An exposed phenylalanine, flanked by lysine and arginine side chains, marks this site on the target, a bacterial AMP-binding enzyme C-terminal domain-containing protein. The binder is a nanobody, numbered sequentially rather than by an antibody scheme. However plausible they seem, all structures and binding effects here are computed, not measured.

Target sequence: MRVEIVDPVTRRRAGPGQVGEIWVAGPSVAAGYWNRRDDNAAVFGARIAGSNDGPFLRTGDLGTLGHDGLHVNGRIKDVLIVRGVKHYPQDIEATVEASSSLVRAGCCAAFALTSGDEEQLALAVEVDPDRNALELIGRIRQAVAEAHGLQVHSIALLGAGALPKTTSGKLQRFACREGLMTGRLPATVQWTDAAPRASALAEAS

Starting nanobody, the first baseline: QVQLVESGGGLVQAGGSLRLSCAASGSLTLNDDYGWYRQAPGKQRELVAAIEDGVDTYYADSVKGRFTLSRDNAKNTVYLQMNSLKPEDTAVYYCNVEGLRTYWGQGTQVTVSS

This is the structural model for those sequences.
Amino acid sequence: MRVEIVDPVTRRRAGPGQVGEIWVAGPSVAAGYWNRRDDNAAVFGARIAGSNDGPFLRTGDLGTLGHDGLHVNGRIKDVLIVRGVKHYPQDIEATVEASSSLVRAGCCAAFALTSGDEEQLALAVEVDPDRNALELIGRIRQAVAEAHGLQVHSIALLGAGALPKTTSGKLQRFACREGLMTGRLPATVQWTDAAPRASALAEAS
Amino acid sequence: QVQLVESGGGLVQAGGSLRLSCAASGSLTLNDDYGWYRQAPGKQRELVAAIEDGVDTYYADSVKGRFTLSRDNAKNTVYLQMNSLKPEDTAVYYCNVEGLRTYWGQGTQVTVSS
Repeated sequence: MRVEIVDPVTRRRAGPGQVGEIWVAGPSVAAGYWNRRDDNAAVFGARIAGSNDGPFLRTGDLGTLGHDGLHVNGRIKDVLIVRGVKHYPQDIEATVEASSSLVRAGCCAAFALTSGDEEQLALAVEVDPDRNALELIGRIRQAVAEAHGLQVHSIALLGAGALPKTTSGKLQRFACREGLMTGRLPATVQWTDAAPRASALAEAS
Repeated sequence: QVQLVESGGGLVQAGGSLRLSCAASGSLTLNDDYGWYRQAPGKQRELVAAIEDGVDTYYADSVKGRFTLSRDNAKNTVYLQMNSLKPEDTAVYYCNVEGLRTYWGQGTQVTVSS
């Protein structure tokens, strides 16, 4: 079994401990990964630049390879880029879930909304309705700012089970985004940052 | 390093059907997303249908129940079956693939006559 961490742009091996794309080779690992994603069996042939080492299956997942094994950090396609910095939705979602016991585990979706020329962070969160919604929104915003340096533009709070999911329980980010934009996502509270981005220097709280 | 070839556009009467194809090749991953977009003259490009992680489908409300997205994994081809076509479906239809980068096809014209 071979697992390589590869820079998806340069196609060179990532340095020790660095995040990169997970590339796999070998019948037993490929068979396990294959059974989850068997519909793409013909997509195989990536080679590491310089050495022409391969062929590998490109997973599209980001991860690190450490002494205790492979750690998955997220998916390439889900990365948000804000002011030139990459952010992984799974990390943001974990921060939101940890910010309050009112946030239901595995029930936060972080995604981008395009406003003009900018990507802005939006959150859709299933919560228990026991607390002041404004206070909860404040805790979420503060947690995200402290952990990631990100300003949250929009937060939708929803009741249990309201976020679109597959039959396997995965959040459907396209459906969440479309539902929010069209008003079909049944938010109990919708919060939007009223201030433009330029007000960051003017805020003295 | 990803190439997309669209086909299947044309002229059709209202109430008719067309099937669009998007054949993908090159440096693909297991969890790339495929989407169909359309742009009518004087309008913004809009998402019509998508397949996420190879299995999860999405449809815009304007096409739900009329359009069906499917995939032939052996050919790396995504299809958009368009039934009960209306004049307002007239547009250039674009396929895309979303991964590290977004790649677009050249577009195929669909014209629905009244």

L30Y+A50V+Y58L scores below the baseline. Originally, L30 in CDR1 nestles among target Y33, R37, L57 and T59, while A50 and Y58 in CDR2 rest on target F174 and A175, respectively. The variant cannot be placed reliably, and no single mutation can be blamed.

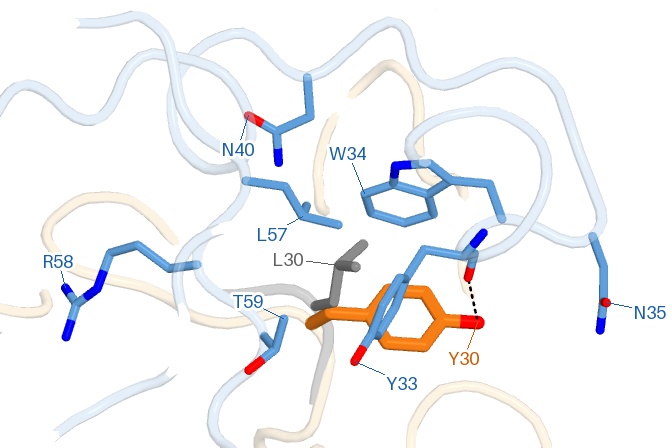
L30Y near target Y33, L57 and T59, with the old side chain gray, the new one orange and target residues blue. Dashes in these pictures mark polar contacts in a single prediction; the text follows the consensus of the predictions, so the two can differ.

L30D is computed to be strongly unfavorable, and its binding geometry is uncertain. Aspartate probably cannot replace leucine's nonpolar packing against target Y33 and L57, and burying its charge would be costly.

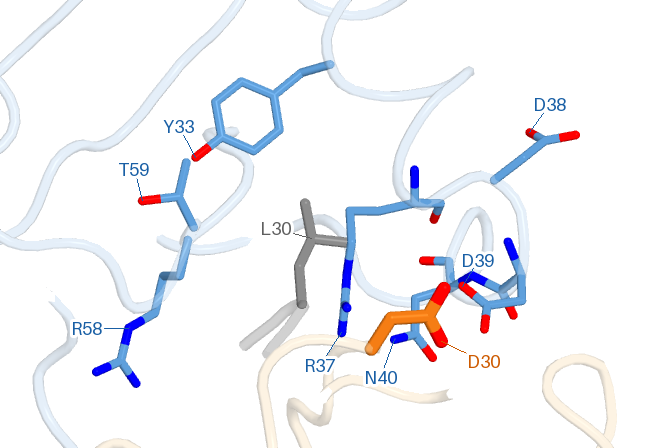
L30D, laid onto the baseline pose, near target Y33, R37 and D39.

S27E+E52Q+T57L is favored by the calculation and becomes the baseline. In CDR2, residue 52 trades a salt bridge with target R75 and packing on F174 for a hydrogen bond to the target's L171 backbone and packing on Q172. Binder E27 loses serine's hydrogen bonds to target R11 and R58, while binder residue 57 still only grazes target Q172. The glutamine may contribute, but this variant does not isolate it.

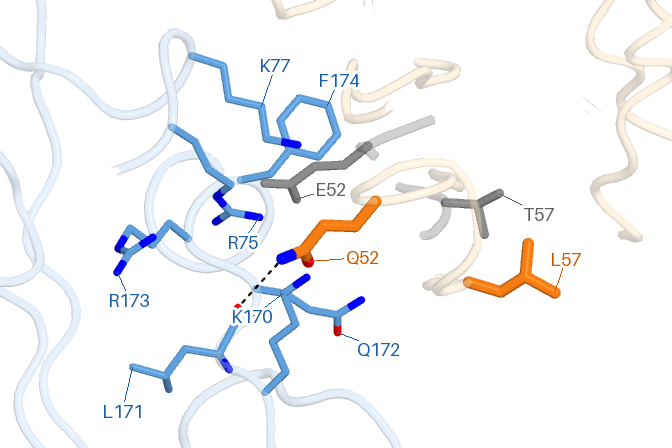
E52Q+T57L near target R75, L171, Q172 and F174.

L30Y alone scores level with the baseline and is not kept. Tyrosine preserves packing on target L57 and T59 and the backbone hydrogen bond with target R58, while exchanging target Y33 for R36. The trade appears even.

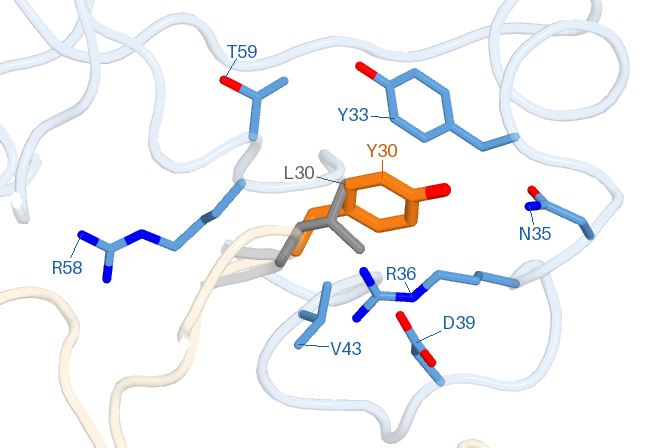
L30Y near target Y33, R36 and R58.

L30W+L57W is predicted to destabilize the complex severely, leaving no dependable pose. Tryptophan may be too bulky for leucine's place beside target Y33 and T59, although the second tryptophan, replacing a marginal contact with target Q172, could also be responsible.

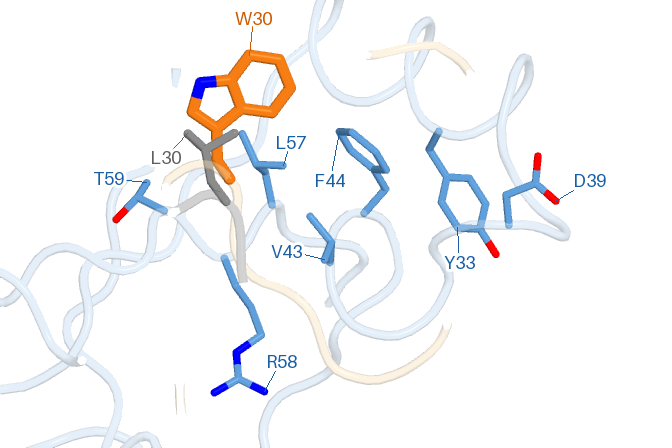
L30W near target Y33, V43 and L57.

The calculation strongly disfavors N31Y+D53K+D56N and finds no convincing placement. In the baseline, binder N31 hydrogen-bonds to target T59, G60, D61 and K77, binder D53 pairs with target R75, K77 and K170, and binder D56 also pairs with K170. Removing both acids and adding a lysine plausibly conflicts with this basic patch, though the tyrosine's effect cannot be separated.

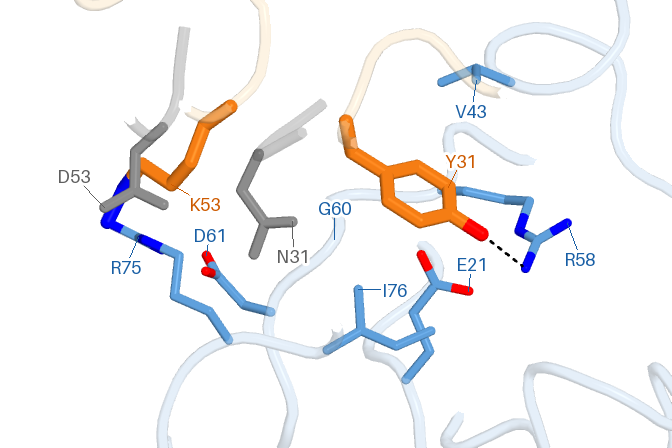
N31Y+D53K near target G60, D61 and R75.

D56A scores far below the baseline. This CDR2 aspartate lies against target T166 and forms a salt bridge with target K170, whereas alanine makes no lasting contact. A methyl group apparently offers too little to this polar loop.

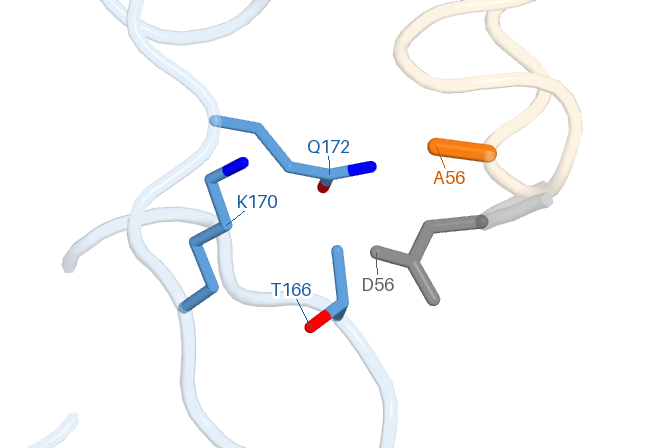
D56A near target T166, K170 and Q172.

N31S+Q52E is computed to be unfavorable. The shorter serine still reaches target T59 but loses the hydrogen bonds to target G60, D61 and K77. Glutamate shifts residue 52's hydrogen bond from the backbone of target L171 to that of F174. Either change could carry the penalty.

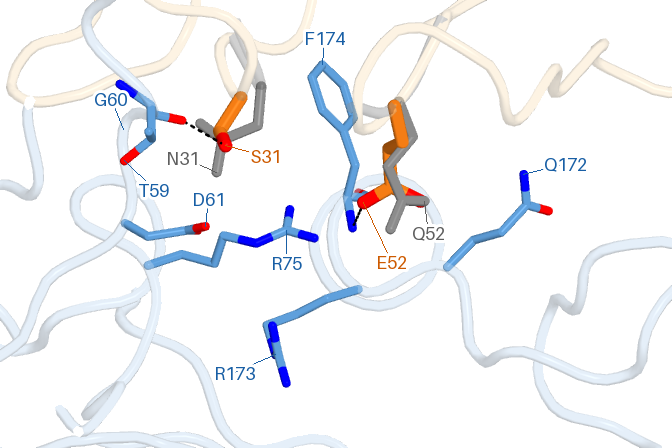
N31S+Q52E near target T59, D61, Q172 and F174.

L100F, in CDR3, is predicted to destabilize the complex. Phenylalanine keeps leucine's contact with target I76 and adds target P8 and V9, while binder Q52 loses its hydrogen bond to target L171. That bond also disappears with L30Y at no apparent cost, so the contacts leave this result unexplained.

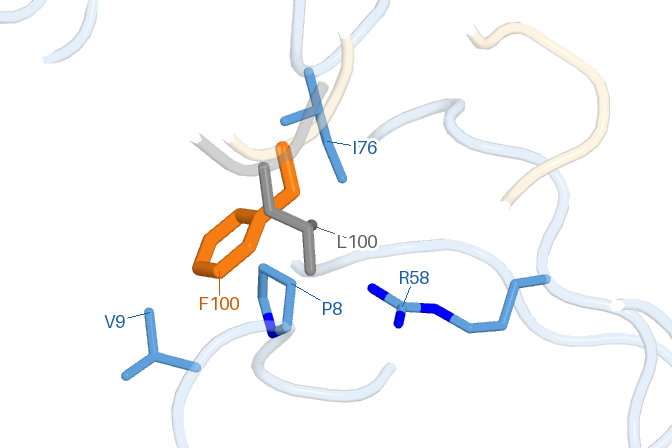
L100F near target P8, V9 and I76.

L30Y+Y58L scores above the baseline, and both mutations are carried forward. Binder Y30 again meets target R36. Residue 58 leaves target A175, keeps Q172 and settles against the target's P164, K165 and T166. Since L30Y alone is neutral, the gain probably comes from leucine fitting this loop, either independently or together with the tyrosine.

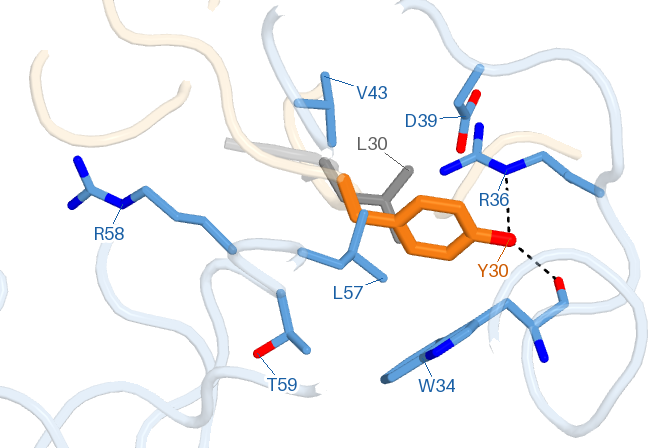
L30Y near target R36, L57 and T59.

D33T+D53T is heavily disfavored by the calculation. Both aspartates, in CDR1 and CDR2, form salt bridges with target R75 that neutral threonines cannot make. The nanobody shifts, and its N31 loses hydrogen bonds to target G60 and K77. Together, the acids seem to hold the loops in register.

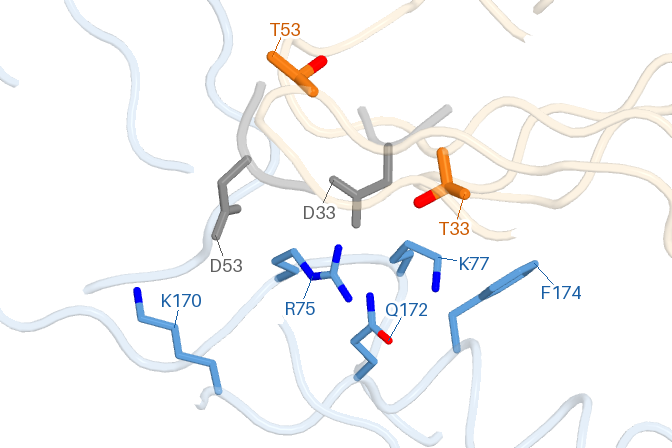
D33T+D53T near target R75, K77 and F174.

Q52E alone is computed to be unfavorable. Glutamate hydrogen-bonds to target Q172 and swaps packing on target T166 for F174, while binder D33 loses its salt bridge with target R75. Despite the nearby positive charges, a neutral amide seems more compatible with the surrounding polar network.

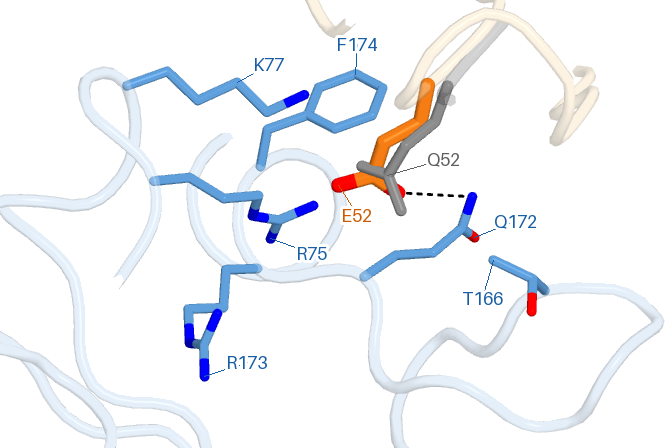
Q52E, with the baseline binder laid onto the new pose, near target R75, T166 and Q172.

T29I+G54A+N96L scores far below the baseline. In CDR1, residue 29 keeps target R58 but loses G60. In CDR2, residue 54 gives up a faint contact with target R36, and in CDR3, residue 96 comes off target F174. The added nonpolar bulk finds no new partners, but the individual costs are unknown.

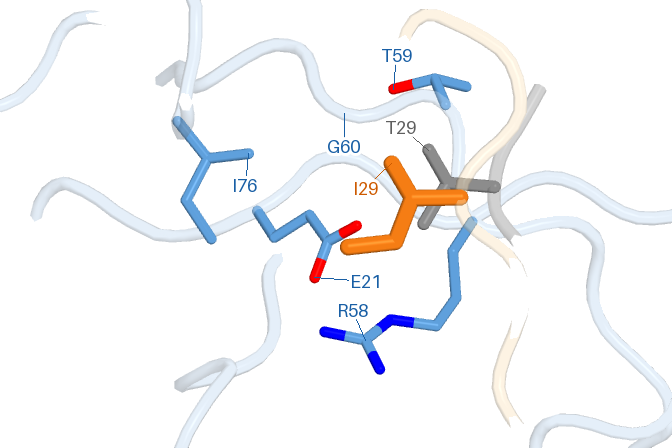
T29I near target R58, T59 and G60.

N31E is predicted to destabilize the complex greatly, and no trustworthy pose emerges. Asparagine hydrogen-bonds to the target backbone at T59 and G60, and to target D61 and K77. Glutamate is longer, lacks a side-chain donor and would probably repel D61.

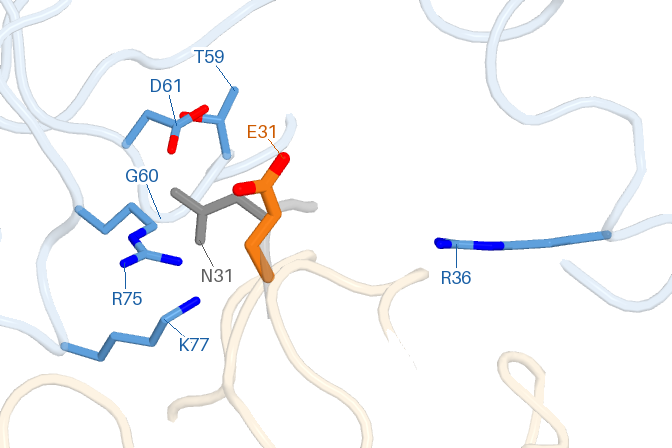
N31E near target T59, D61 and K77.

The calculation favors A50V, which joins the baseline. Alanine scarcely reaches target Q172, whereas valine sits against it, and binder D33 and Q52 both gain hydrogen bonds to the same glutamine. Valine may fill a small gap and steady it. All three mutations of the first variant are now present, suggesting that their effect depends on the S27E+E52Q+T57L background.

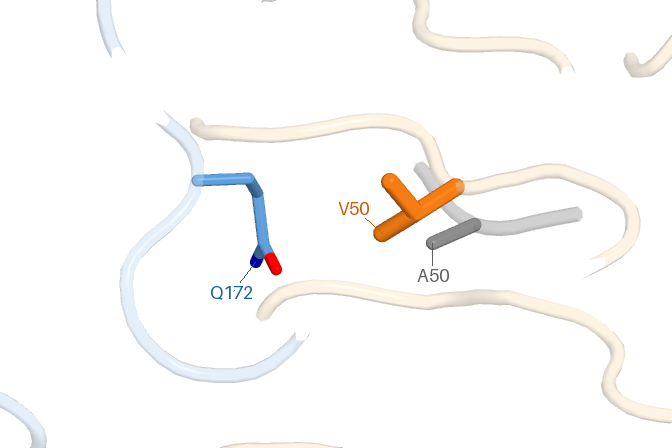
A50V beside target Q172.

L58T is computed to be strongly unfavorable. Threonine adds hydrogen bonds to target Q172 and the K165 backbone, but loses leucine's packing on target P164 and T166. Binder V50 also parts from target Q172, and binder D33 from target R75 and Q172. The new polar contacts apparently fail to repay these losses.

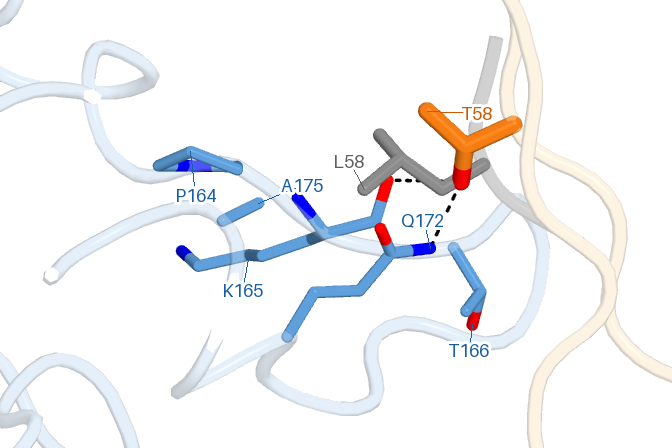
L58T near target P164, K165, T166 and Q172.

The best design overall carries S27E+L30Y+A50V+E52Q+T57L+Y58L and scores far above the start, with a confidently predicted interface.

Final sequence: QVQLVESGGGLVQAGGSLRLSCAASGELTYNDDYGWYRQAPGKQRELVAVIQDGVDLLYADSVKGRFTLSRDNAKNTVYLQMNSLKPEDTAVYYCNVEGLRTYWGQGTQVTVSS

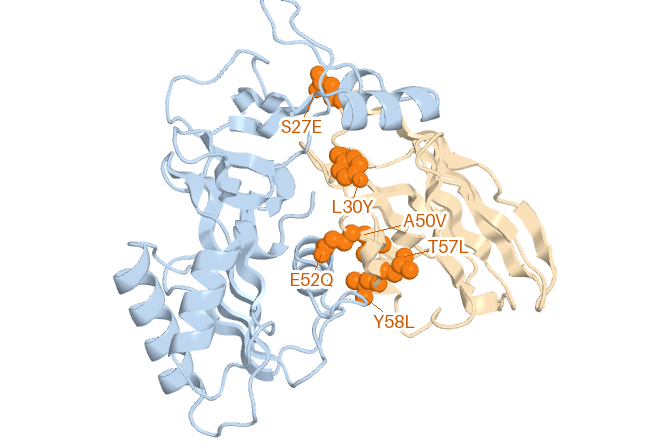
The whole final complex, with the target pale blue, the binder pale orange and side chains that differ from the start as orange spheres.

Against this target, the predictions favor acids at binder positions 33 and 53, facing target R75, and aspartate at 56, beside the target's T166 loop. In CDR1, they favor asparagine at 31, bonding to target T59, D61 and K77, and leucine or tyrosine at 30, against target L57 and T59. Around target Q172, the preferred binder residues are valine at 50, neutral glutamine at 52 and leucine at 58. Target F174 is covered in the final model by binder Y37, E98, T102 and W104, whose contributions remain untested.

The predictions argue against acids at binder positions 30, 31 and 52, removal of the aspartates facing the basic patch, threonine at 58 and phenylalanine at 100. Charge appears useful only where it is well placed, and extra contacts alone do not ensure stronger predicted binding.